# Interface mutations in a minibinder against adenylate kinase

The target was adenylate kinase from Pseudomonadota, an enzyme that interconverts adenine nucleotides. The site spanned its glycine-rich phosphate-binding loop, a hydrophobic patch and several charged side chains.

Target sequence: MRLILMGAPGSGKGTQAEKLMDEFNCRQISTGVLLRQAIESGSELGKKVQKIMSEGLLVSDDIVLDLIKNELSEIGESGFLLDGYPRNINQAKSLNDLLENIDKPLDYSILIDVPSEILIKRLSGRRTCSLSGKTLNIYFSSENEIDECLSKGGELLQREDDNEESITKRIEVYEEQTEPMVDFYRSTGLLHTIDGQGSVDDVYIRLKKLMEL

Starting binder, 75 residues: MSLLEEEIRFGVQHGYLFDIEDDPDYKTPEAVLRALERKGFPLIAEKLRKYKTREEVIEALRKIRKEYEEEIKKQ

All structures and binding effects described here came from computation rather than measurement. Residues belong to the binder unless assigned to the target.

## 1. D22->P + R38->G

For the binder carrying D22->P + R38->G, predicted association was disfavored relative to the starting design, which remained the current lead. D22 in helix 2 had bonded to target G10 and R170, and R38 in helix 3 to target D22 and Q28. The mutations removed both charges, and proline cannot donate a backbone hydrogen bond. The variant could not be placed reliably, so these explanations remained tentative.

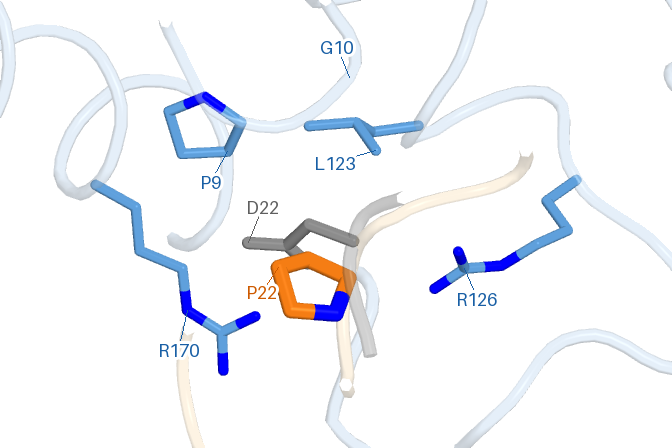
D22->P near target P9, G10 and R170, with the old side chain gray, the new one orange and target residues blue. The close-ups each come from a single predicted structure, whose polar contacts are dashed; the description keeps to bonds found in a majority of the models.

## 2. L43->V + R62->K

L43->V + R62->K was predicted to leave the binder about as potent as the current lead, and was not kept. In helix 4, the shorter valine lost contact with target R36. In helix 5, K62 formed a salt bridge with target D161 instead of D162, but its positive charge still lay near target R159, and K66 lost its own bridge to target D161.

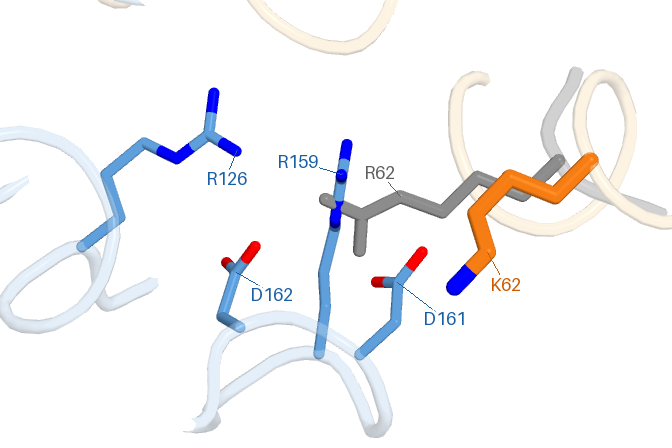
R62->K with target R126, R159, D161 and D162.

## 3. L3->M + H14->Q

L3->M + H14->Q strengthened predicted binding, and this helix 1 variant became the current lead. M3 rested against target I39, which leucine had only grazed, while Q14 preserved the backbone hydrogen bond to target R87. M1 and F10 also gained contacts with target M53 and V59, respectively. Better hydrophobic packing along the helix may explain the gain, although neither mutation was tested alone.

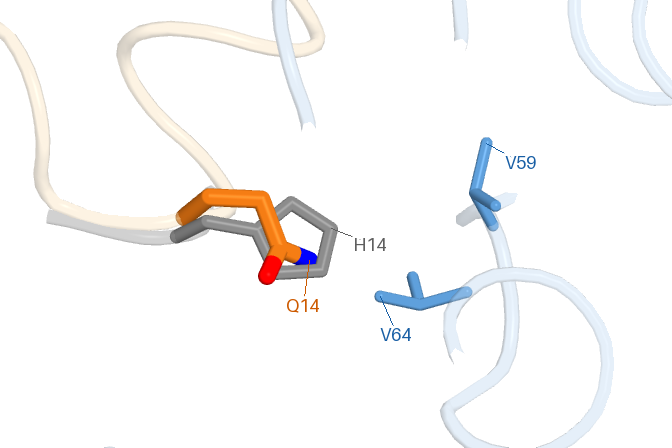
H14->Q with target V59 and V64.

## 4. E6->F + F18->Y

According to the prediction, E6->F + F18->Y made the binder no better or worse at holding the target, and the pair was dropped. F6 in helix 1 kept contact with target M53 and reached target I39 and Q50, whereas Y18 in helix 2 lost contact with target R170. The effects may have offset each other, or both may have been small.

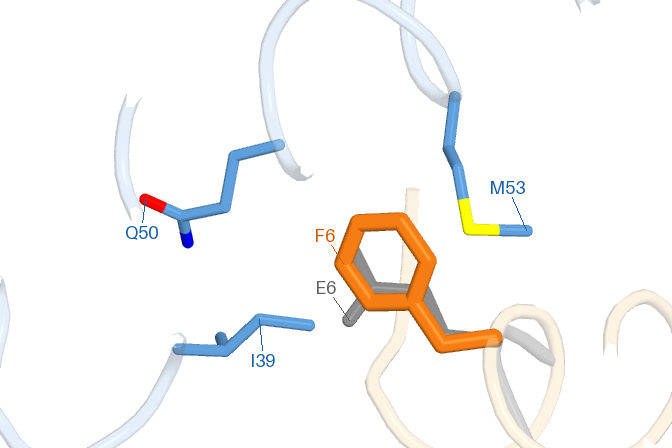
E6->F with target I39, Q50 and M53.

## 5. F18->P + R38->H

In the F18->P + R38->H variant, modelled recognition of the target roughly equalled that of the current lead, which stood. P18 no longer engaged target R170, and H38 gave up the salt bridge to target D22 and the backbone bond to target Q28. This tolerance suggested that D22->P was the costlier mutation in step 1, although glycine at 38 could also have destabilized its helix.

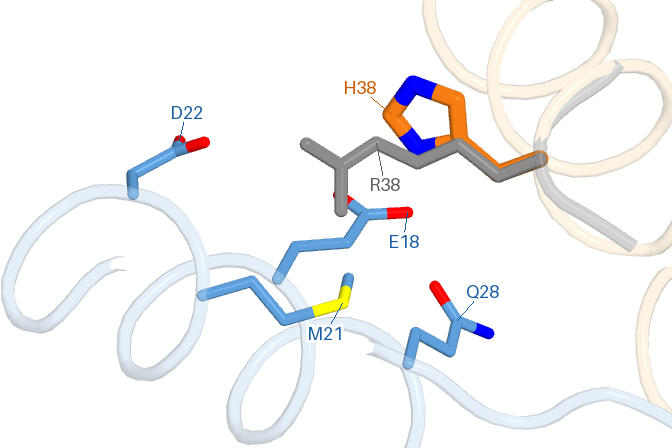
R38->H with target E18, M21, D22 and Q28.

## 6. Y16->D + D25->N

Computed binding by the Y16->D + D25->N variant resembled that of the current lead, and neither mutation was retained. Y16 in helix 2 had hydrogen-bonded to target T31 and D83. Aspartate instead formed a salt bridge with target R87, which may have compensated. In the following loop, N25 lay against target T15 and V200 just as aspartate had.

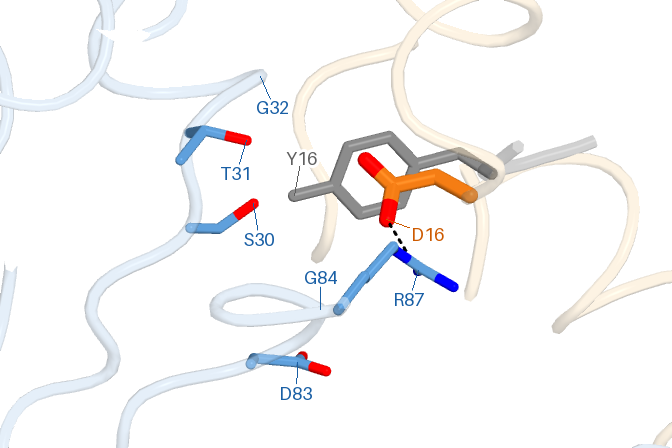
Y16->D with target T31, D83, G84 and R87.

## 7. M3->F + D19->L

With M3->F + D19->L, predicted association was disfavored relative to the current lead, and the pair was discarded. The rigid ring of F3 only brushed target I39, where flexible methionine had fitted. In helix 2, L19 could not maintain the salt bridge to target R87. Either loss could have contributed.

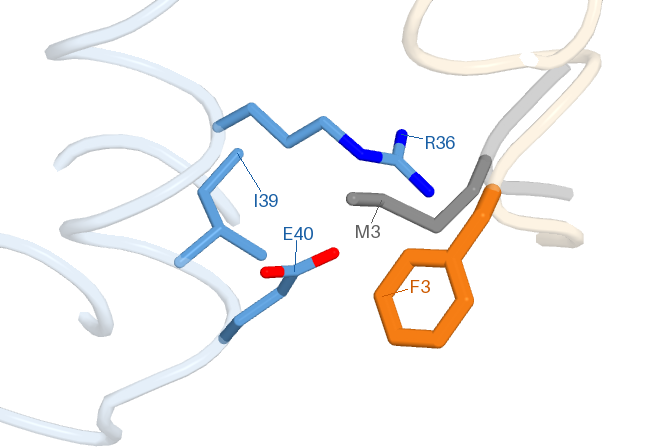
M3->F with target R36, I39 and E40.

## 8. Q13->V + D23->L

Q13->V + D23->L was predicted to render the binder far less potent than the current lead, and was rejected. Q13 in helix 1 had touched target L58 and hydrogen-bonded to the backbone of target V59, whereas valine met target G56. Loop residue D23 had bonded to the backbone of target G14, which leucine's side chain cannot do. Contacts with target M53 also rearranged. Phosphate-binding loops suit anions, so losing the aspartate was plausibly costly, but its effect was not isolated.

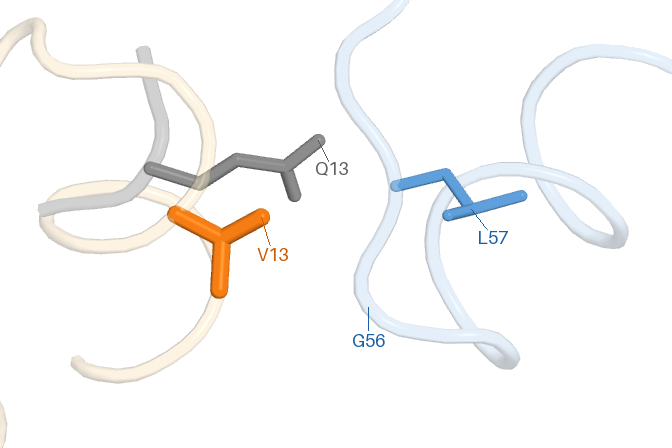
Q13->V with target G56 and L57, with the old binder laid onto the new pose.

## 9. R9->K + R62->K

R9->K + R62->K left predicted binding essentially unchanged and was not carried forward. K9 in helix 1 stayed against target M53 but lost arginine's packing and backbone bond at target G56. As in step 2, K62 took over from K66 in pairing with target D161 while remaining near the like charge of target R159.

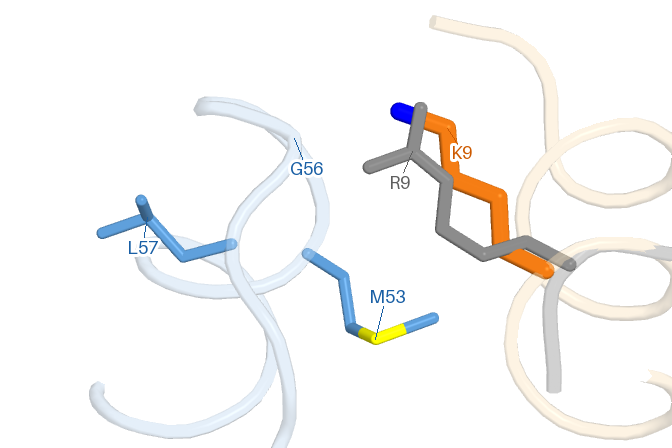
R9->K with target M53, G56 and L57.

## 10. R9->K + Y16->R

By the prediction, R9->K + Y16->R held the target about as well as the current lead, which was retained. This time K9 bonded to the backbone of target M53 and L57. R16 exchanged tyrosine's hydrogen bonds for a salt bridge with target D83, but approached target R87, so attraction and repulsion may have balanced.

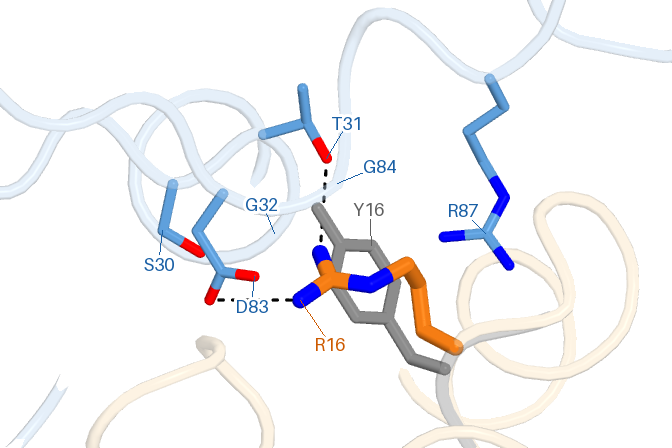
Y16->R with target T31, D83, G84 and R87.

## 11. F18->Q + R62->S

In the F18->Q + R62->S variant, predicted recognition was greatly improved, making it the current lead. Q18 preserved the contact with target R170 using a polar side chain. S62 hydrogen-bonded to target D161 and removed the positive charge beside target R159, which lysine had not done. D22, D23 and P24 gained contacts with target G10, G12 and R122, respectively. Relief of repulsion was a plausible cause, but the credit belonged to the pair.

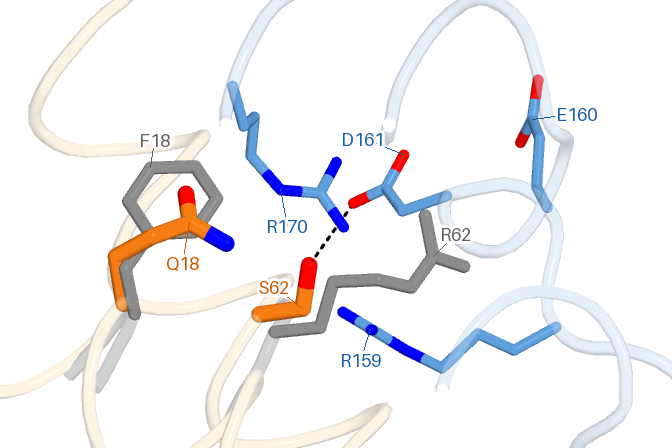
R62->S and F18->Q with target R159, E160, D161 and R170.

## 12. E7->V + P42->V

Modelled binding by the E7->V + P42->V variant resembled that of the current lead, and the pair was set aside. V7 in helix 1 lost the salt bridge to target R36, while V42 in helix 4 leaned on that arginine as proline had. The bridge appeared dispensable in this setting.

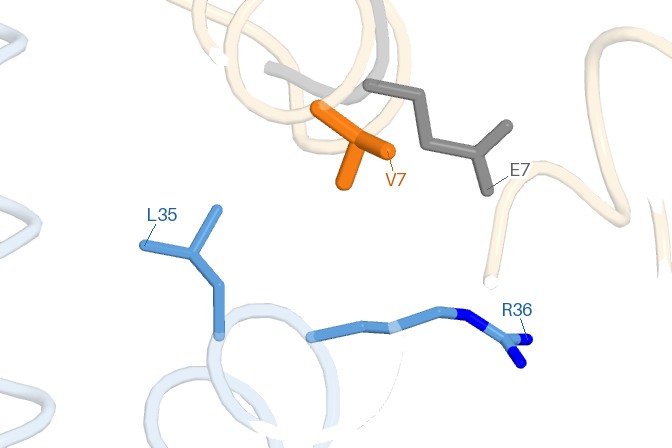
E7->V with target L35 and R36.

## 13. Q13->W + E59->W

For the binder carrying Q13->W + E59->W, computed association was disfavored, so the current lead stood. W13 still touched target L58 but lost the hydrogen bond to target V59, and F10 lost contact with target V59 and V64. W59 in helix 5 forfeited the salt bridge to target R159. Bulky aromatic rings apparently could not make up for the lost polar interactions.

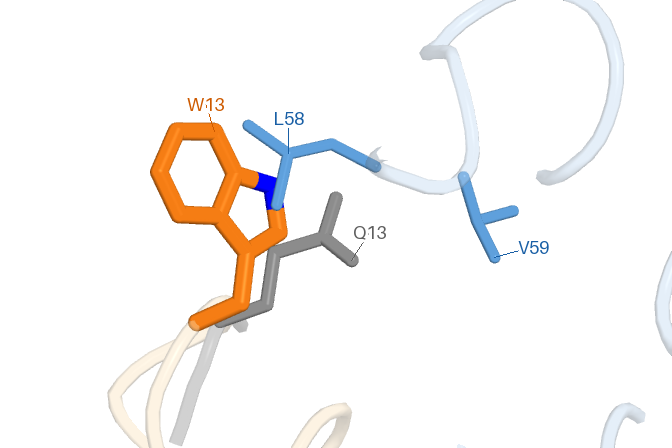
Q13->W with target L58 and V59.

## 14. M3->K + R38->K

M3->K + R38->K was expected to leave the binder about as potent as the current lead, and was not adopted. K38 kept the bonds to target D22 and Q28, though not the packing against target E18. K3 made no lasting contact, suggesting that methionine's contact with target I39 was not essential here.

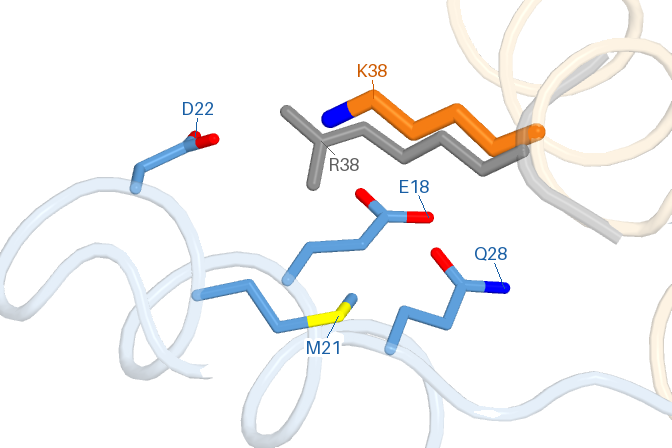
R38->K with target E18, M21, D22 and Q28.

## 15. E6->L + A31->S

E6->L + A31->S weakened predicted binding and was dropped. L6 remained against target M53 but lost the hydrogen bond to target Q50. Position 31 in helix 3 had no stable target contact before or after. Farther away, Q18 lost contact with target R170, and D23 with target G12 and the T15 backbone. Since phenylalanine had been tolerated at position 6, the local contacts did not clearly explain the decline.

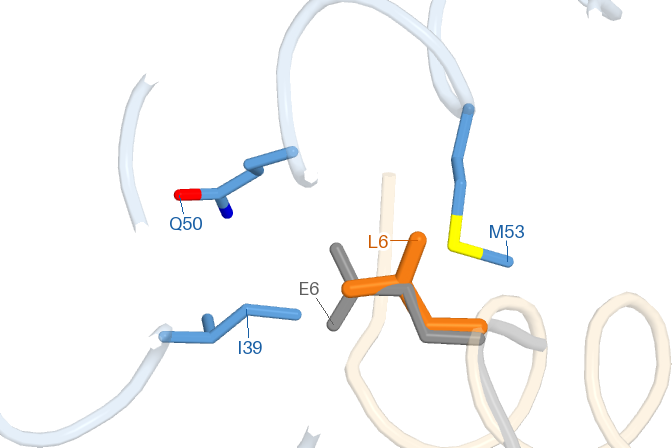
E6->L with target I39, Q50 and M53.

## 16. L43->D + Y68->G

According to the prediction, L43->D + Y68->G made the binder better at holding the target, and the variant became the current lead. D43 formed a salt bridge with target R36, which leucine had scarcely reached, and M3 gained contacts with target R36 and E40. Position 68 in helix 5 made no persistent target contact in either form. The new charge pair was the likelier explanation, although an indirect effect of glycine could not be excluded.

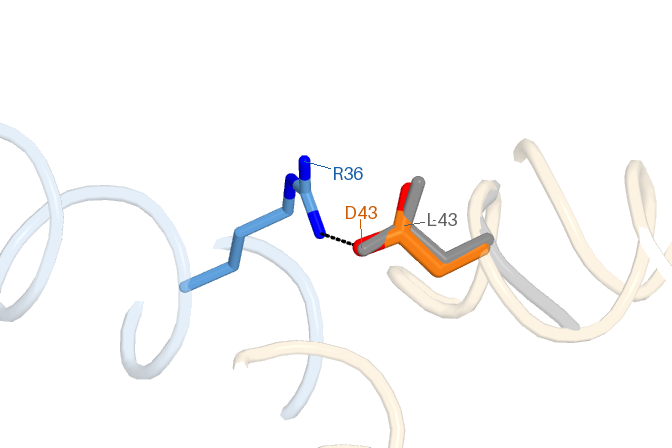
L43->D with target R36.

## The best design and what the target favors

The best design combined L3->M + H14->Q + F18->Q + L43->D + R62->S + Y68->G. Its predicted binding was far better than that of the starting design, and its interface was modelled with confidence.

Final sequence: MSMLEEEIRFGVQQGYLQDIEDDPDYKTPEAVLRALERKGFPDIAEKLRKYKTREEVIEALSKIRKEGEEEIKKQ

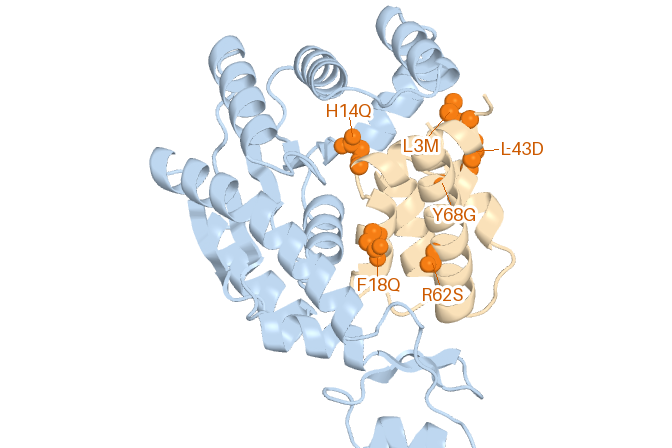
The final complex, with the target pale blue, the binder pale orange and side chains that differ from the start as orange spheres.

The predictions favored hydrophobic packing from helix 1, centered on F10 against target L35, M53, V59 and V64, with glutamine at 13 bonding to the target backbone. They also favored aspartates at 22 and 23 along the target's phosphate-binding loop, and acidic residues at 19, 43 and 59 facing target R87, R36 and R159, respectively. A small, neutral hydrogen-bonding residue at 62, together with glutamine at 18, gave the largest gain. Positions 7, 9, 16, 25, 38 and 42 tolerated at least some substitutions.

The predictions argued against proline at 22, hydrophobic replacements at 13, 19, 23 and 59, and a positive charge at 62 beside target R159. Because all mutations came in pairs, these preferences for individual positions remain inferences.